Interviewer: The target is an integrase from Alphaproteobacteria, possibly a single domain: MIEIISDLPVSSLRQRMIDEMNMRRFARKTQIDYIRHVERFAYYLGRPPDTATPEDLRQFQIDQRDAGVGLPTMNSIVSALRFFFTRTLDRPDLSRRLYWTCNGCIIASLQSSVRLR

The starting nanobody, numbered sequentially along its chain, is: QVQLQESGGGLVQAGGSLRLSCAASGRTSSIYNVGWFRQAPGKEREFVATVMLAFDLTVYADFVKGRFTLSRDNAKNMVYLQMNSLKPEDTAVYYCGASLNRGDWRIAENYDYWGQGTQVTVSS

In silico complex, binder last:
């Protein structure tokens, strides 16, 4: 049995996400905000964010709304989480489960009609 | 294959501060979380704070309310718990735990390795 290769670094999810943002030339403030939003979700979840399920995402958004989080902040969180799931975790299936929110907007994901931005 | 050793406990007056240290050694590359729990006599171990190493994310129990700060030294495999504004109800044995799994990090049963504990006593 090949034992543990203990001197090889395990790539951090945080660093992976940062590398993806750097490759896409995200502004520093956007990067800080995206990291904070993933941290907010992970804190809510109580588990590593890569273990999230579609049901977790649905409930998270409901609870943020019920706690009074404003629409701009809710949509900023959606942007950050979609980027994280798609680009860092290669889970676009989870990204499709996040709903955009606004007055009169068409919420994409589980609906039969979709309006993508 | 992971050894944890706590230090920094002791007796302190209410309102005082202590810094707990947890040294991890052995095959630490597979550790997912390092966290602090506490146990008062006759009670179960209670979640205090943890860090998810892969995202460098620190999480605190609600009762902490900004009084404690968890930090780490990447080069030394050390995790620290700075405890400020200590209250008599913070009196407990504090344990450092390491988890190798992806379960809920607030649940003691998801931690695979434990230190021996360090006593923190806060007098009024």
């Amino acid at each position: 049995m090949i034992e543990i290769i203990s001197d090889l670094p395990v790539s951090s999810l945080r660093q992976r996400m940062i590398d993806e943002m750097n490759m896409r030339r995200f502004a520093r403030k956007t990067q800080i905000d995206y990291i904070r939003h993933v941290e907010r979700f992970a804190y809510y979840l109580g588990r590593p964010p890569d273990t999230a399920t579609p049901e977790d995402l649905r409930q998270f958004q409901i609870d943020q709304r019920d706690a009074g989080v404003g629409l701009p902040t809710m949509n900023s969180i959606v942007s950050a989480l979609r980027f994280f799931f798609t680009r860092t975790l290669d889970r676009p299936d989870l990204s499709r489960r996040l709903y955009w929110t606004c007055n009169g907007c068409i919420i994409a994901s589980l609906q039969s009609s979709v309006r993508l931005r | 294959q992971v050894q944890l050793q706590e230090s920094g406990g002791g007796l302190v007056q209410a309102g005082g501060s202590l810094r707990l240290s947890c040294a991890a050694s052995g095959r630490t590359s597979s550790i997912y979380n390092v966290g602090w729990f506490r146990q008062a006599p006759g009670k179960e171990r209670e979640f205090v704070a943890t860090v998810m190493l892969a995202f460098d994310l620190t999480v605190y129990a609600d009762f902490v309310k900004g009084r404690f700060t968890l930090s780490r030294d990447n080069a030394k495999n050390m995790v620290y718990l700075q405890m400020n504004s200590l209250k008599p109800e913070d009196t407990a044995v504090y344990y450092c735990g390491a988890s190798l799994n992806r379960g809920d990090w607030r649940i003691a049963e998801n931690y695979d390795y434990w230190g021996q504990g360090t006593q923190v006593t806060v007098s009024s």

Designer: Every structure and outcome here is computed, and none is measured.

Interviewer: The first trial is S29P+Y32F+D104N. In CDR1, S29 grazes target S6 and Y32 has no steady contact; D104 in CDR3 brushes target G46 and R47. How does the variant stack up against the start?

Designer: Ahead in predicted binding, so it becomes the baseline. The pose shifts: P29 grazes target D7, F32 remains free, and N104 rests on target G46. Binder A54 and F55 gain target P48 and P49, respectively. No single replacement can take the credit.

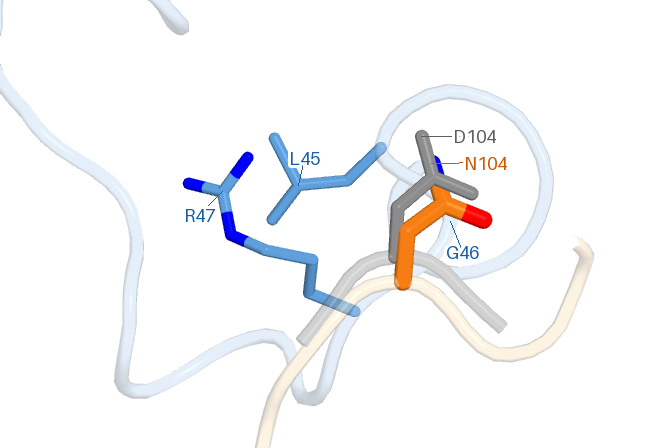
D104N beside target L45, G46 and R47, with the old side chain gray, the new one orange and the target blue. Each close-up shows one of several predicted models, with close polar atoms joined by dashes; some don't hold up in repeat predictions, and the text doesn't count them.

Interviewer: In T28D+G103A+R106K, binder T28 skims target D7, G103 skims target G46 and R47, and R106 hydrogen-bonds to target Y43's backbone. Does affinity fall?

Designer: Yes, predicted affinity drops sharply. D28 and K106 make no steady contact, A103 still only skims, and binder N104 leaves target G46. Losing arginine's hydrogen bond may contribute.

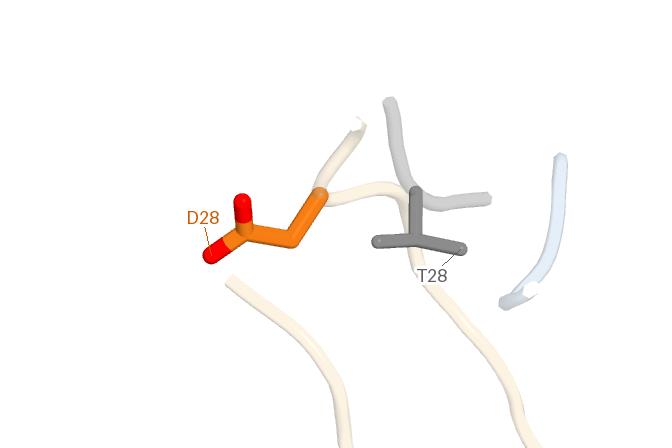
T28D, with no target residue close enough to draw.

Interviewer: L53F changes a CDR2 leucine that just reaches target S12. Is that a stronger or weaker candidate?

Designer: Weaker, the model suggests. The ring settles against target I4, yet that added contact doesn't explain the decline.

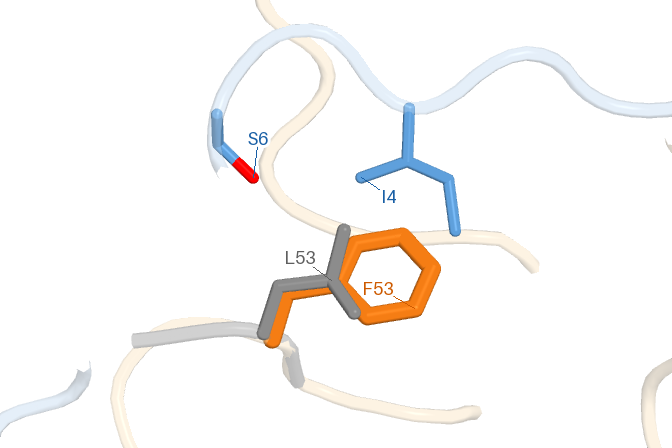
L53F with target I4 and S6.

Interviewer: With P29S+A54Y, binder P29 starts out grazing target D7, while A54 lies against target P48 and shares a backbone hydrogen bond with target L13. Is binding tightened or loosened?

Designer: Greatly loosened, by prediction. S29 gains a backbone bond to target D7. Y54 keeps its bond but leans on target L13 instead of P48, and binder N104 loses target G46. Tyrosine may be too bulky here, though losing the proline could also matter.

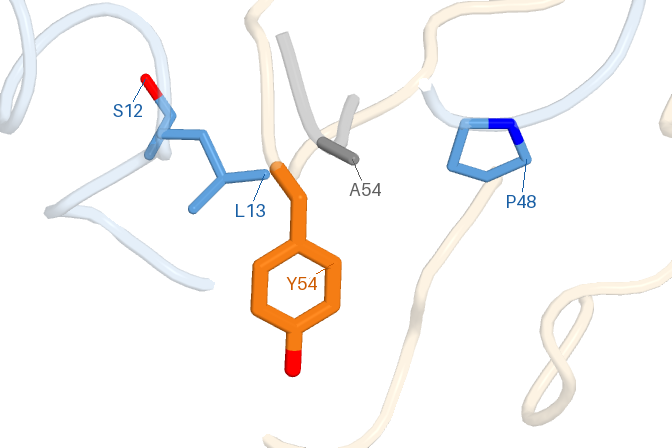
A54Y with target S12, L13 and P48.

Interviewer: F55E replaces a CDR2 ring nestled among target L13, R14, I35, V38, E39, P49 and F84. What affinity change is expected?

Designer: A large decrease, with no reliable placement on the target. Glutamate would probably bury a charge in a mostly hydrophobic pocket.

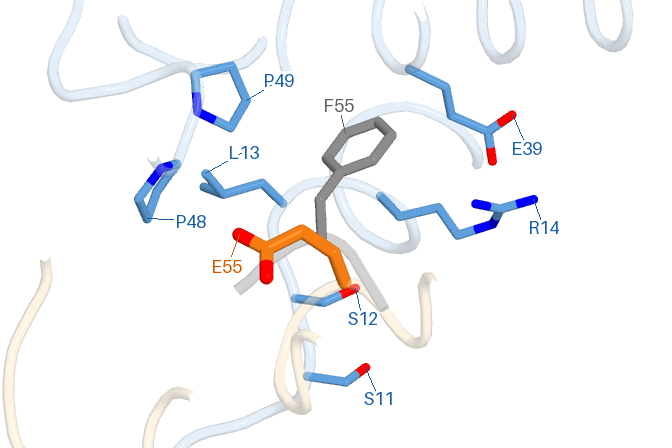
F55E laid onto the earlier pose, with target S11, S12, L13, R14, E39, P48 and P49.

Interviewer: For G26H+T28H in CDR1, G26 has a backbone hydrogen bond with target I4, and T28 grazes target D7. Would the variant lose grip?

Designer: Yes, its modelled grip loosens. Neither histidine holds a steady contact. Glycine may permit a backbone shape that the lost bond needs.

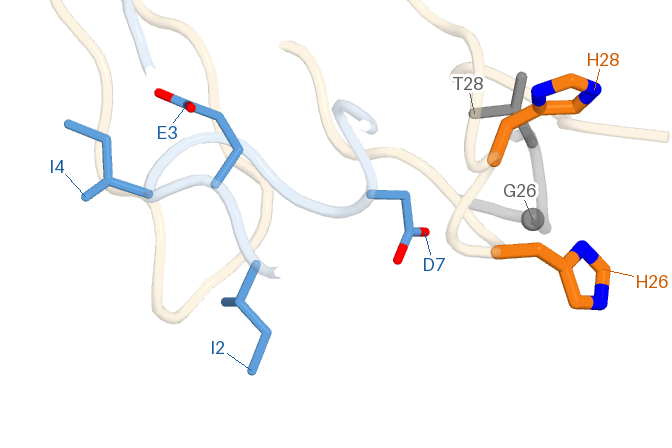
G26H+T28H with target I2, E3, I4 and D7.

Interviewer: R102F changes a CDR3 arginine that forms a salt bridge with target D50 and lies along target P48 and T51. How does it compare with the baseline?

Designer: Far behind in predicted binding, and the model cannot place it with confidence. Phenylalanine offers bulk but no charge to pair with target D50, which likely explains the loss.

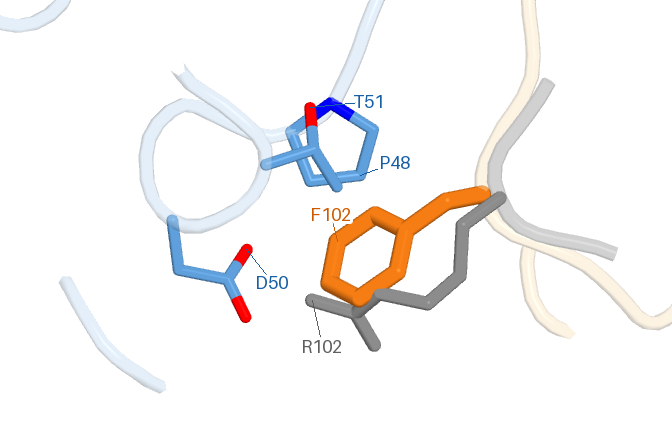
R102F laid onto the earlier pose, with target P48, D50 and T51.

Interviewer: In S30R+L57R+R102P, binder S30 has no steady partner, L57 rests on target E39, and R102 bridges to target D50. Is affinity reduced?

Designer: Yes, steeply in the prediction, and no dependable pose emerges. Removing the salt bridge could suffice, and proline may distort CDR3, but the two new arginines can't be judged separately.

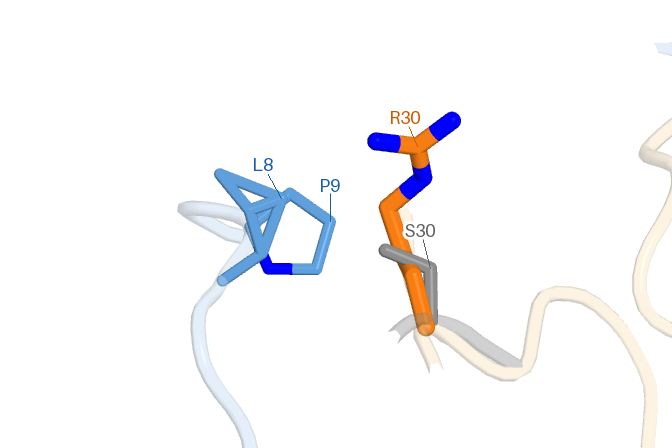
S30R laid onto the earlier pose, with target L8 and P9.

Interviewer: W105F alters a CDR3 tryptophan that lies against target Y43 and G46, with hydrogen bonds to G46's backbone. Stronger candidate or weaker?

Designer: Stronger, as computed, and it becomes the baseline. F105 keeps the backbone-to-backbone bond and packing with target G46, giving up the side-chain bond and target Y43. Binder M52 gains target R47, and binder L57 gains target A42. A smaller ring may let CDR2 settle closer.

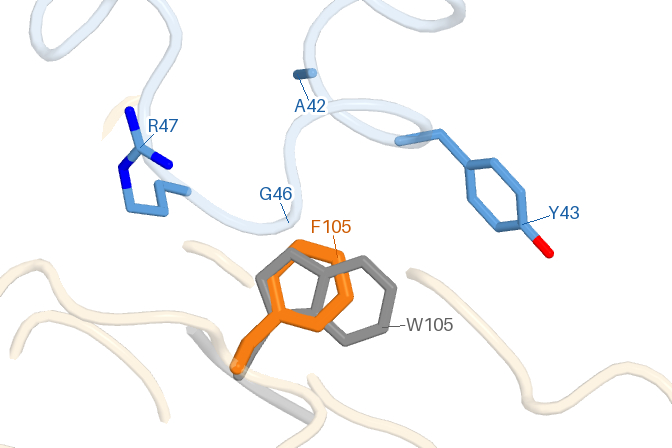
W105F with target A42, Y43, G46 and R47.

Interviewer: I107V trims a CDR3 residue with no lasting target contact. Does binding tighten or loosen?

Designer: Neither, by prediction, so the baseline stays. Valine also makes no steady contact, so the missing carbon probably matters little.

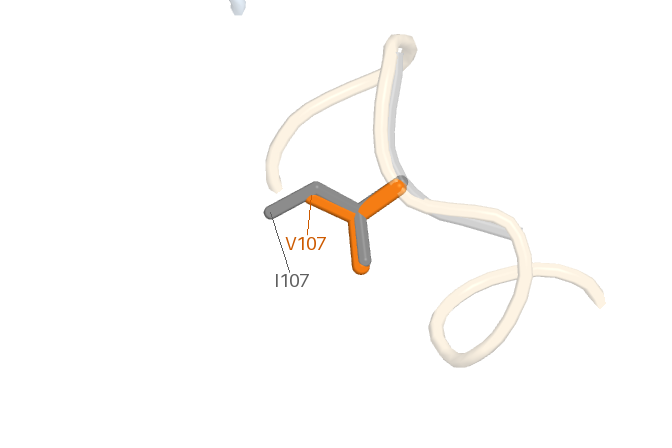
I107V, with no target residue near enough to show.

Interviewer: Take L57V+G103S+F105N. Binder L57 rests on target E39 and A42, G103 brushes target G46 and R47, and F105 bonds to and lies against G46. What should happen to affinity?

Designer: A decrease is expected. V57 trades target A42 for Y43, while S103 and N105 keep their predecessors' contacts. Binder M52 gains target A42 and G46 but loses P48, and binder A54 loses its bond to target L13. That disturbance of CDR2 may be the cost, whichever replacement causes it.

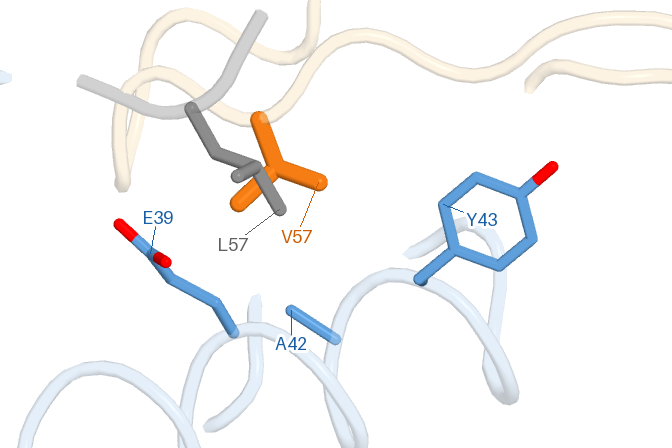
L57V with target E39, A42 and Y43.

Interviewer: In N104D+F105L, both old residues sit against target G46, and F105 shares a backbone bond with it. Would the grip slip?

Designer: No, it is predicted to tighten, and this becomes the baseline. D104, the starting residue restored, stays against target G46, while L105 keeps just the bond. Binder M52 gains target A42 and G46, and binder D56 gains target R14. Less bulk at 105 may again help, though the aspartate could contribute.

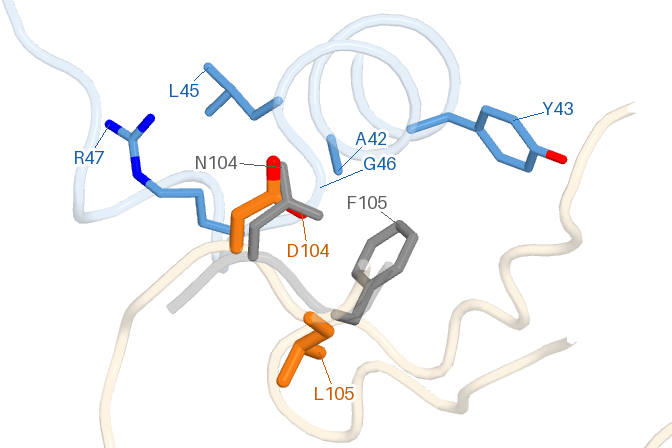
N104D+F105L with target A42, Y43, L45, G46 and R47.

Interviewer: For F32V+T58G+L105D, binder F32 now rests on target I4, T58 grazes target Y43, and L105 bonds to target G46. Where does the variant stand against the baseline?

Designer: Far behind, by prediction, with no trustworthy pose. Valine may lose the packing, glycine may slacken CDR2, and aspartate puts another negative charge beside binder D104. Any of these could be responsible.

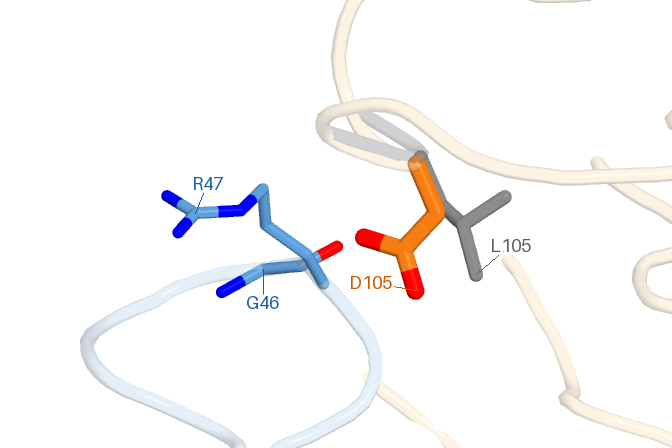
L105D laid onto the earlier pose, with target G46 and R47.

Interviewer: In F55L+R102K, binder F55 fills the pocket around target L13, V38 and F84, while R102 pairs with target D50 and touches P48 and T51. Does affinity decrease?

Designer: Yes, computed affinity falls heavily, and the pose shifts. L55 adds a backbone bond to target R14 but loses target E39 and F84. K102 keeps the salt bridge but loses target P48. Binder A54 moves from target P48 to L13, and binder D56 loses target S12 and R14. Similar chemistry seems insufficient without the shape, at one position or both.

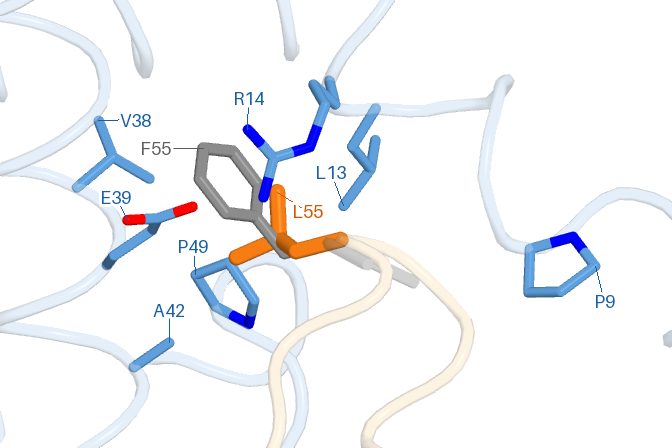
F55L with target P9, L13, R14, V38, E39, A42 and P49.

Interviewer: F55K replaces that same pocket-filling ring, which also touches target R14, E39 and P49. Is this candidate stronger or weaker?

Designer: Much weaker in the model, which finds no convincing placement. Since glutamate also fares badly, the pocket appears to want a hydrophobic ring over either charge.

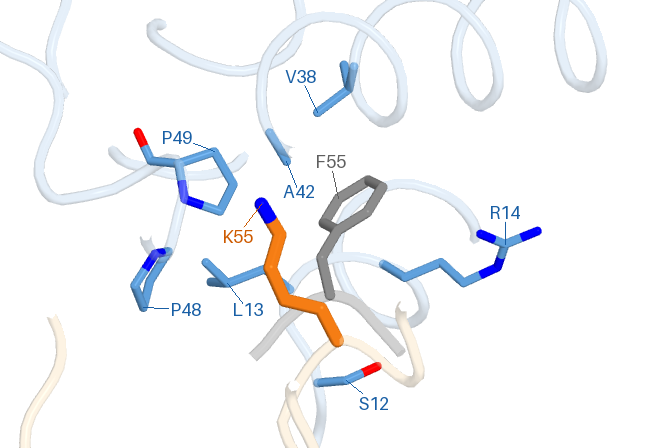
F55K laid onto the earlier pose, with target S12, L13, R14, V38, A42, P48 and P49.

Interviewer: S30M changes a CDR1 serine that now skims target L8. Tighter or looser?

Designer: Predicted binding is about level, so the baseline stays. The pose shifts, but methionine finds no steady partner, suggesting a peripheral position.

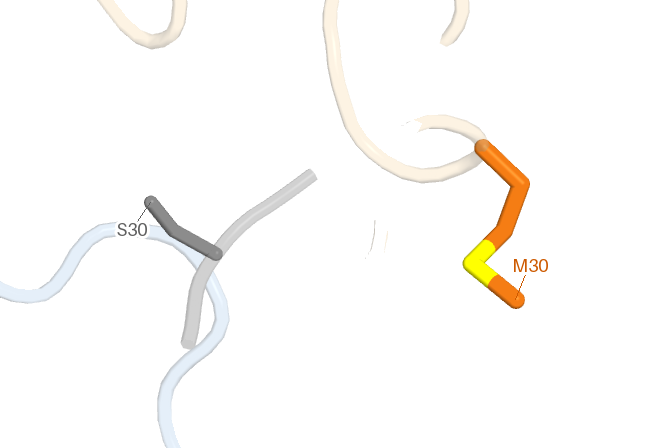
S30M, with the old binder laid onto the new pose and no target residue close enough to draw.

Interviewer: In P29E+V59T+R102S, binder P29 has no steady contact, V59 lies against target Y43, and R102 bridges to target D50. What is the expected affinity change?

Designer: A large decrease, with no credible pose. Serine cannot form the salt bridge, which fits the other losses at 102, though the accompanying replacements may add harm.

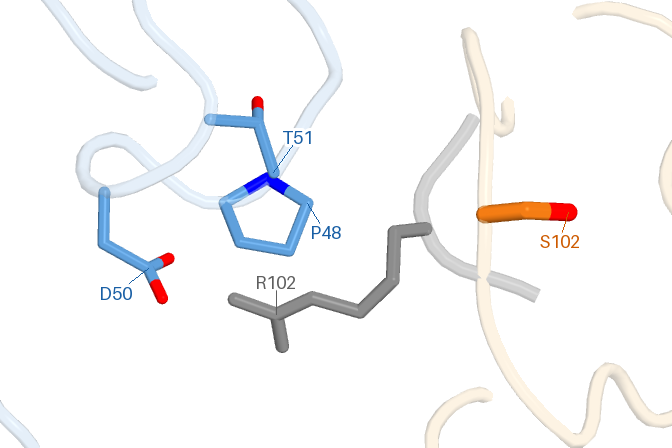
R102S laid onto the earlier pose, with target P48, D50 and T51.

Interviewer: Which design comes out best overall?

Designer: The one from the N104D+F105L trial, which is S29P+Y32F+W105L relative to the start. Its predicted binding is far better, and its interface is confidently modelled: QVQLQESGGGLVQAGGSLRLSCAASGRTPSIFNVGWFRQAPGKEREFVATVMLAFDLTVYADFVKGRFTLSRDNAKNMVYLQMNSLKPEDTAVYYCGASLNRGDLRIAENYDYWGQGTQVTVSS

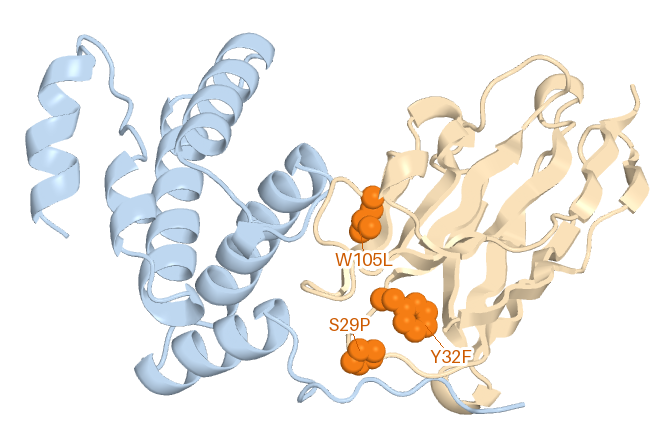
The final complex, with the target pale blue, the binder pale orange and side chains differing from the start as orange spheres.

Interviewer: What does this target want from a binder?

Designer: The predictions favor two anchors: phenylalanine at binder 55, in the pocket around target L13, V38, P49 and F84, and arginine at binder 102, paired with target D50.

Around them, they favor hydrophobic M52, L57 and V59 on the binder, covering target A42, Y43 and P48, and a small A54 bonded to target L13. Binder 105 seems best with a moderate hydrophobic side chain such as leucine, its backbone bonded to target G46, while binder R106 reaches the backbone of target Y44 and L45. The evidence here is less direct, because many replacements come in groups.

Binder 30 and 107 tolerate the replacements tried. The predictions argue against a charge at 55, giving up arginine at 102, and added bulk at 53 or, less certainly, at 26, 28 and 54.